Q: What is the target, and where does the nanobody sit?

A: It is a DUF4241 domain-containing protein from Brachyspira. The modelled site consists mostly of acidic loops, with a few strand residues and some aromatic side chains. All structures and binding effects here come from computation, not measurement.

Q: The target sequence is: MDKDFKQQFDKVKHLLVPSFDLDKPFRDKKFNDTELDILDIGEVNLSSGKIIACDPLAYMYDDQVSPFIQTVKPNKYKVSLLIIKDEERISIAKISFSDKEPKRYELAVTGEEDLSEVEEGEFFGYPVDAGMGCFCDYDAAKKYFEYENKLEEESGGDFDNRYDDLFSDLLEDNAKKNPKYQSEYGDWLNWNVPESDSNIVLFTSGYGDGYYPSYFAYDENDNICALYTIFIDLNDEEDEDSDDE

The starting nanobody, numbered sequentially rather than by an antibody scheme, is: QVQLVESGGGLVQTGDSLRLSCAASGRTFLILSMGWFRQAPGKERELVAAILTYSDDTYYADFAKGRFTISRDNAKNMLYLRMSSLKPEDTAVYYCAAGLRNRLPTSPDDVRYWGQGTQVTVSS

Predicted structure:
Amino acid sequence: MDKDFKQQFDKVKHLLVPSFDLDKPFRDKKFNDTELDILDIGEVNLSSGKIIACDPLAYMYDDQVSPFIQTVKPNKYKVSLLIIKDEERISIAKISFSDKEPKRYELAVTGEEDLSEVEEGEFFGYPVDAGMGCFCDYDAAKKYFEYENKLEEESGGDFDNRYDDLFSDLLEDNAKKNPKYQSEYGDWLNWNVPESDSNIVLFTSGYGDGYYPSYFAYDENDNICALYTIFIDLNDEEDEDSDDE
Amino acid sequence: QVQLVESGGGLVQTGDSLRLSCAASGRTFLILSMGWFRQAPGKERELVAAILTYSDDTYYADFAKGRFTISRDNAKNMLYLRMSSLKPEDTAVYYCAAGLRNRLPTSPDDVRYWGQGTQVTVSS
């Protein structure tokens, strides 16, 4: 990690906090007048403890993807989704690292962010252009690149894109097996990279394309206890597409 | 690291239209805002128009409103400025700009990467 970046981050990170207590809606299953539910979608194997979050269809490439500078102890950890019940949309994706209560939040960063003249309430995150986000280990992304290269070679040039040629059928099959809160096209997938212990956990990004932050939660002992990616800010009254009323 | 290369400048007459292009290369996914600035001789660099990379948010300086259109093509890593109804006072070097924060730039201090600039000259 760049020493200068960490010093700058430590100075400004108090300005880069979420707009609400991210754990509260997971505890209450309600936020303001919004009814919520929690969907457990298995575990993610963080075998190196270096975490990737990105759009896995449009932006997960070897020369573009960077893990967060914050790391966790290598292990398998539970992934859960916070569902807005009446819309059946994923608002927040969460990794749980322990059962400890969050006491503070810190923006997840790759070390590539421009921290000069940061203002309160500002955030950095990742772009979504194919309507999905993910969690995986840095080594899992590398195993995926190896697998994708093999698929391309074996297809004889018939591999066009990740969605059409790999994930669409897997997402649809998962929606058949686990229909709760999923369209027929699928809204999440916990997928093991074939012939490995690596997996990628994919999920739709709320209302689709956008730019979305992730935050680490720290417990009373200043240990990381959770990671959240925010697709829908529950504290924002303009989170619907029906502004023309 | 990001590199920006402008093109499309030149000599035109009052009332003409011109389209400037900017090609971005390198780690372009780091770019969260882009814009066009201009600098006439003896003057400071001033914002013309700006756009966020991953949203519809745009800004236009007053002199540009109604005459200029900023747009982007993320798949091609291109930024454009369509200028119409050009006037002699639009004569300047036009610079492509990129920022690393998810907010519209308001001054040159908000810019991390600059192109080398392209000259636009509007004759009467």

In the binder's CDR3, N102 rests against target Y211. Does predicted binding survive N102P intact?

A: Yes, and it improves, so this variant becomes the parent, the design that further mutations build on. P102 lies against target F124, while binder R101 gains a salt bridge to target D114 and a hydrogen bond to S116. A compact nonpolar residue may suit this aromatic patch.

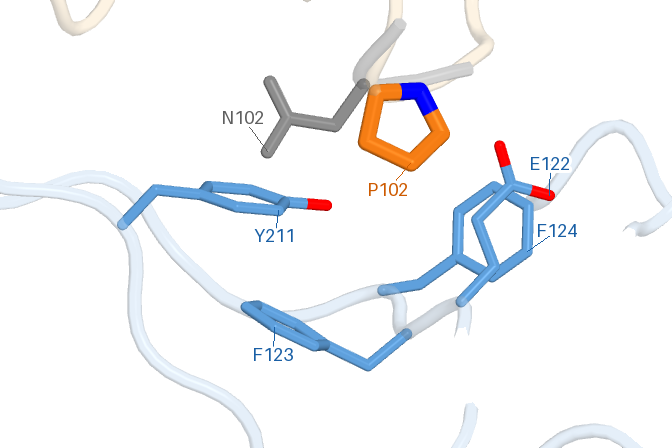
N102P near target E122, F123, F124 and Y211, with the old side chain gray, the new one orange and target residues blue. The close-ups each come from a single predicted structure, whose polar contacts are dashed; the text goes by what most predictions agree on, which may be fewer bonds.

Q: In CDR2, Y54 touches target Y211, while D56 and D57 make no steady contact. Y54L, D56G and D57S together would impair recognition. True?

A: True, it is predicted to suffer greatly, and the parent stays. No reliable pose emerges. Losing the aromatic contact may matter, but this variant cannot separate the three mutations.

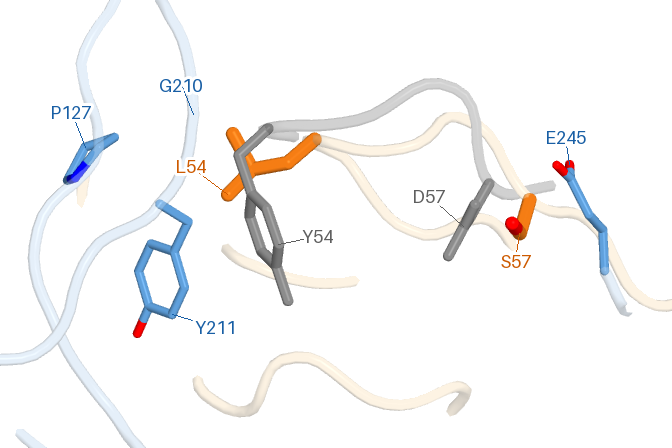
Y54L and D57S, with target P127, G210, Y211 and E245.

Q: Binder R27 forms a salt bridge with target E112 and hydrogen bonds with S66 and the D63 and Q64 backbone. Binder S55 has no steady partner, and L100 grazes target E112, D114 and F124. True or false: R27H, S55G and L100T together would outperform the parent.

A: True, in the prediction, and this becomes the parent. H27 only brushes target D63 and G55 still lacks a partner, but T100 sits against target D114 and hydrogen bonds to it. A hydroxyl plausibly suits that carboxylate better than leucine does, though no single mutation can take the credit.

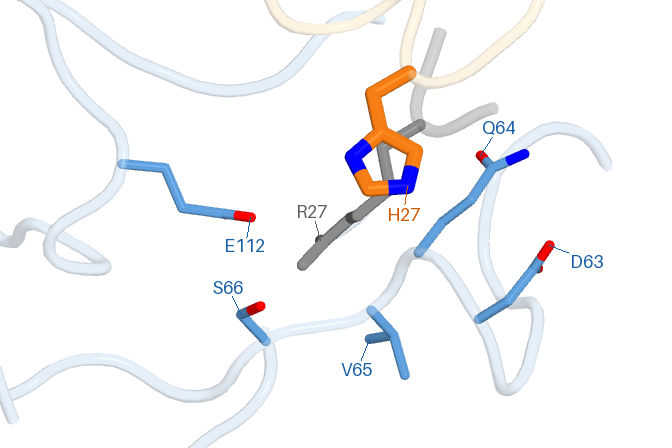
R27H, with target D63, Q64, S66 and E112.

Q: Binder D57 has no lasting target contact. Is the D57E variant expected to bind more strongly than the parent, or more weakly?

A: Neither; predicted binding is about equal, so D57 stays. The longer acid finds no partner either, which probably explains the tie.

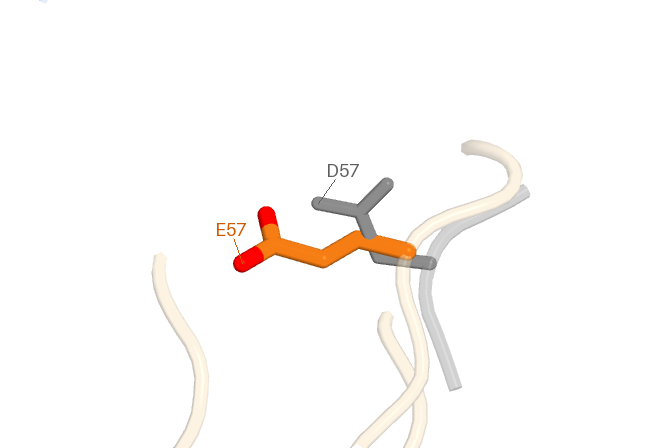
D57E, with no target residue near enough to draw.

Q: Binder P102 now lies against target E122 and F124. Does modelled binding survive P102V intact?

A: Yes, essentially unchanged, and the parent keeps proline. The pose shifts, with V102 meeting target F123 and Y211 and binder F29 leaving target Y59 and Q64. Gains and losses seem to balance.

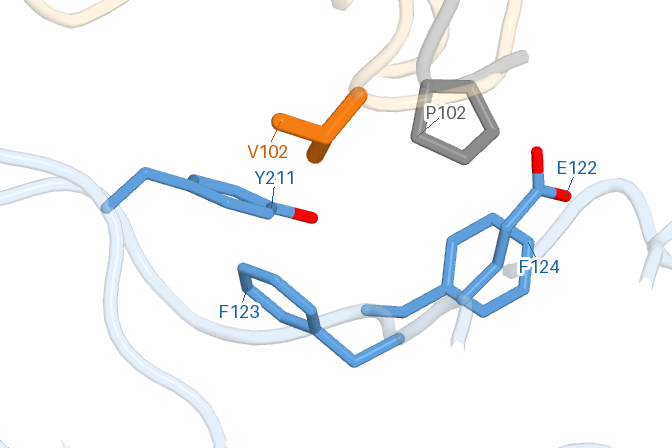
P102V, with target E122, F123, F124 and Y211.

Q: Binder Y54 leans on target P127 and Y211. Y54I would impair recognition. True?

A: True, predicted recognition falls sharply, so Y54 stays. The variant has no dependable pose. A branched aliphatic side chain probably cannot replace a flat ring against these target rings.

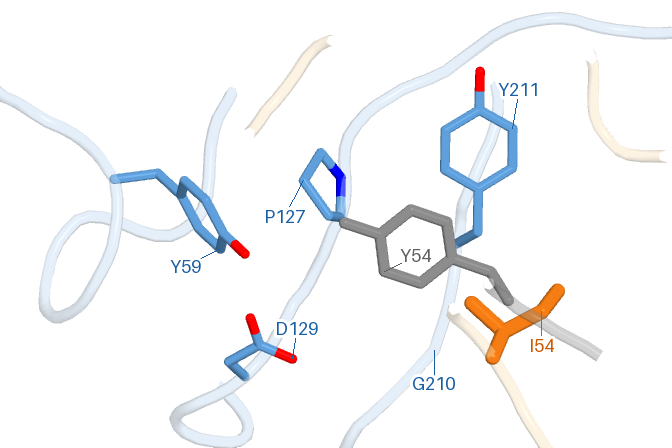
Y54I, with target Y59, P127, D129 and Y211.

Q: Binder F29 contacts target Y59, Q64, E112 and P127. Binder L30 skims target E112, and T100 hydrogen bonds to target D114. True or false: a variant with F29D, L30Y and T100V would outperform the parent.

A: False, it is predicted to underperform badly and is dropped. With no trustworthy pose, the cause is uncertain. Adding an acid near target E112 and removing the threonine hydroxyl are both plausible costs.

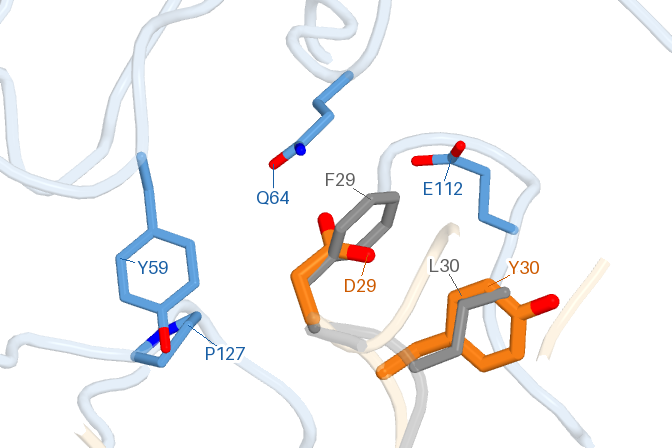
F29D and L30Y laid onto the parent's pose, with target Y59, Q64, E112 and P127.

Q: Binder G26 grazes target Q64, and P102 touches target E122 and F124. Binder R103 forms salt bridges with target E117, E119 and E122. Do G26A, P102H and R103Y together make a stronger binder or a weaker one?

A: A much weaker one, by prediction, and the parent stands. No convincing pose appears. Removing a positive charge from among three glutamates is a likely cause, though the other mutations may contribute.

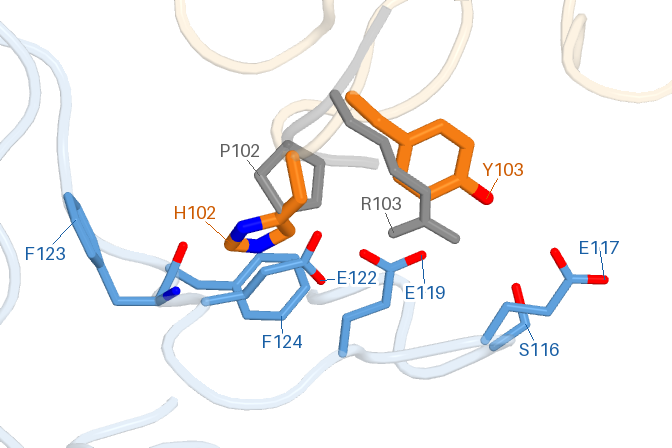
P102H and R103Y laid onto the parent's pose, with target E117, E119, E122 and F124.

Q: Binder L30 brushes target E112, L32 rests on target F124 and Y211, and Y54 meets target P127 and Y211. Does predicted binding survive L30T, L32D and Y54L intact?

A: No, it weakens greatly, and none is kept. The pose is unresolved. A charge against the aromatic patch and the loss of tyrosine could both hurt.

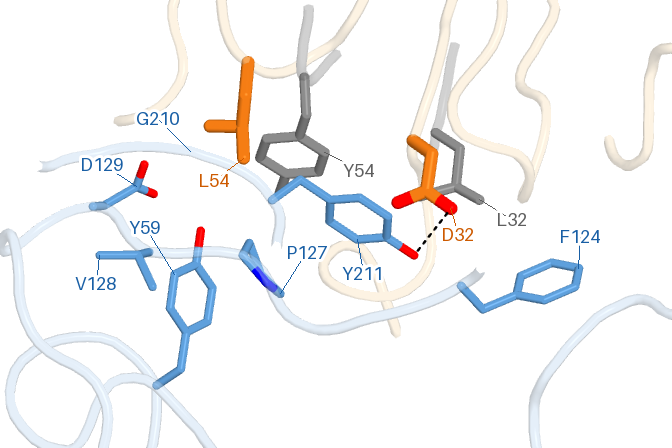
Y54L and L32D, with target F124, P127, D129 and Y211.

Q: Besides its salt bridges, binder R103 hydrogen bonds to the backbone of target E117. R103K would impair recognition. True?

A: True, the predicted loss is large, and R103 stays. Lysine keeps the charge yet yields no reliable pose. Arginine's longer reach and broad guanidinium group are probably needed to engage several partners at once.

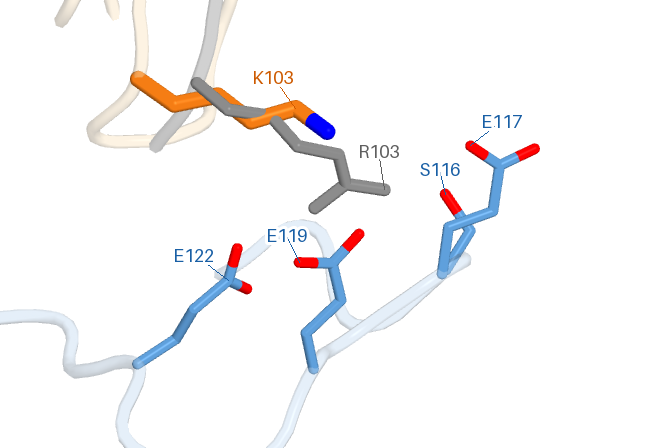
R103K, with target S116, E117, E119 and E122.

Q: Binder F29 sits among target Y59, Q64, E112 and P127. True or false: the F29I variant would outperform the parent.

A: True, by a wide predicted margin, making it the parent. I29 keeps those contacts except E112, and its backbone hydrogen bonds to target Q64. Binder G26 and H27 also gain hydrogen bonds to Q64. The smaller hydrophobic side chain may let CDR1 settle closer.

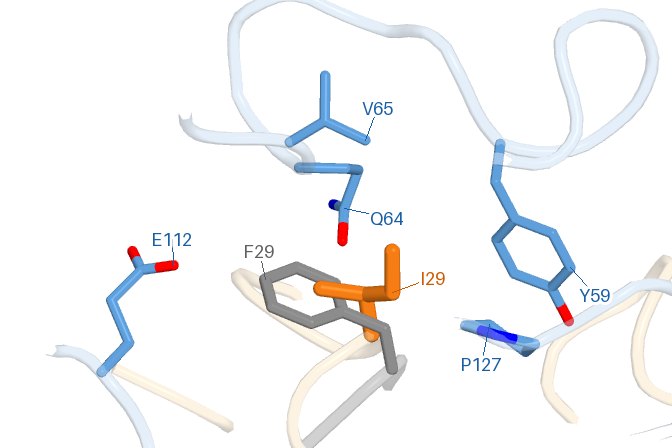
F29I, with target Y59, Q64, E112 and P127.

Q: Binder I29 holds those contacts, P102 touches target E122 and F124, and P105 has no steady partner. Which better describes a variant with I29F, P102I and P105I: stronger or weaker?

A: Far weaker, as modelled, so it is set aside. The pose shifts: F29 touches only target E112 and P127, I102 meets target F123 and Y211, and I105 remains unengaged. Binder G26 and H27 lose their bonds to target Q64. Restoring phenylalanine probably explains part of the decline.

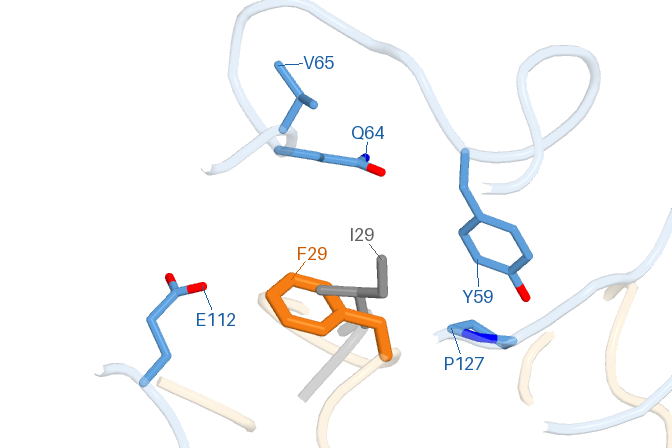
I29F, with target Y59, Q64, E112 and P127.

Q: The binder's T58 and Y59 make no steady contact, while its R101 forms salt bridges with target D114 and E117 and hydrogen bonds to S116. Does computed binding survive T58H, Y59H and R101N intact?

A: No, it drops steeply, and the parent remains. Neither histidine engages the target, and N101 only grazes target E117. The lost salt bridges are the likeliest cause, though R101N is not tested alone.

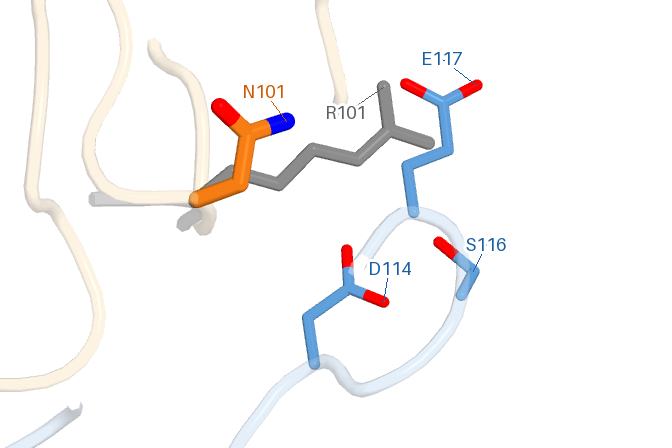
R101N, with target D114, S116 and E117.

Q: Binder Y54 still contacts target P127 and Y211. Y54F would impair recognition. True?

A: Not true; predicted recognition holds about steady, and the parent keeps tyrosine. F54 loses target P127 but retains Y211, suggesting that the hydroxyl is dispensable.

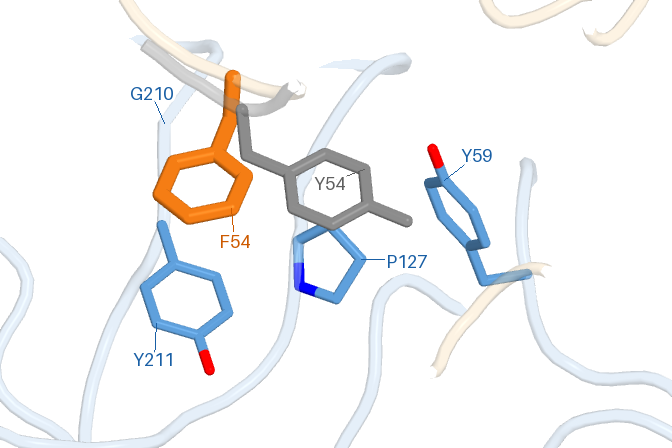
Y54F, with target Y59, P127, G210 and Y211.

Q: Starting from those same tyrosine contacts, true or false: Y54L alone would outperform the parent.

A: False, it is expected to bind far less well and is not kept. L54 touches target P127 but loses Y211. Taken with the phenylalanine and isoleucine results, this points to a need for an aromatic ring against Y211.

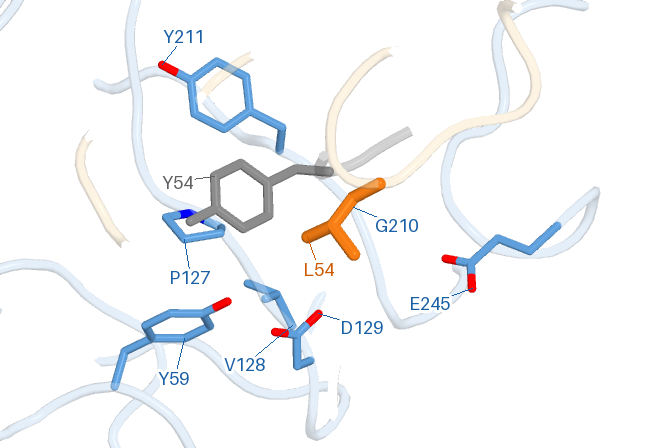
Y54L, with target Y59, P127, D129 and Y211.

Q: Which design is best overall?

A: The one carrying R27H, F29I, S55G, L100T and N102P. It is predicted to bind far better than the start, with a confidently modelled interface. Its sequence is: QVQLVESGGGLVQTGDSLRLSCAASGHTILILSMGWFRQAPGKERELVAAILTYGDDTYYADFAKGRFTISRDNAKNMLYLRMSSLKPEDTAVYYCAAGTRPRLPTSPDDVRYWGQGTQVTVSS

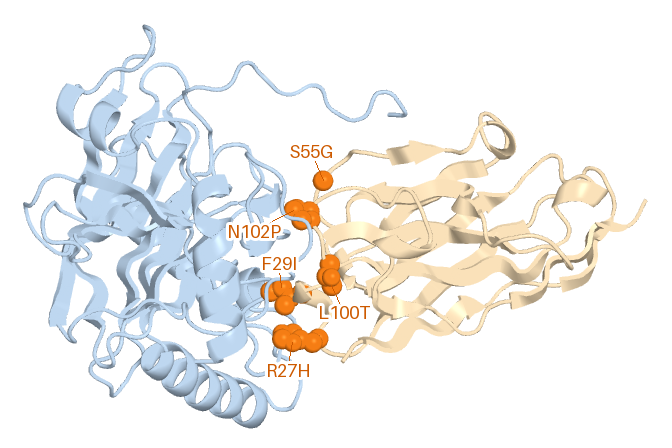
The final complex, with the target pale blue, the binder pale orange and side chains that differ from the start as orange spheres.

Q: What does this target want from a binder?

A: In CDR3, the predictions favor arginines at 101 and 103 facing the target's acidic D114, E117, E119 and E122. They also favor proline or valine at 102 and, less certainly, threonine at 100 beside target D114. In CDR1, they prefer isoleucine at 29, with the loop hydrogen bonding to target Q64, and retain leucine at 32 against target F124 and Y211. In CDR2, they call for tyrosine or phenylalanine at 54.

They argue against leucine or isoleucine at 54 and even lysine at 103. Acids at 29 or 32 and asparagine at 101 also look unfavorable, though that evidence comes only from combined mutations.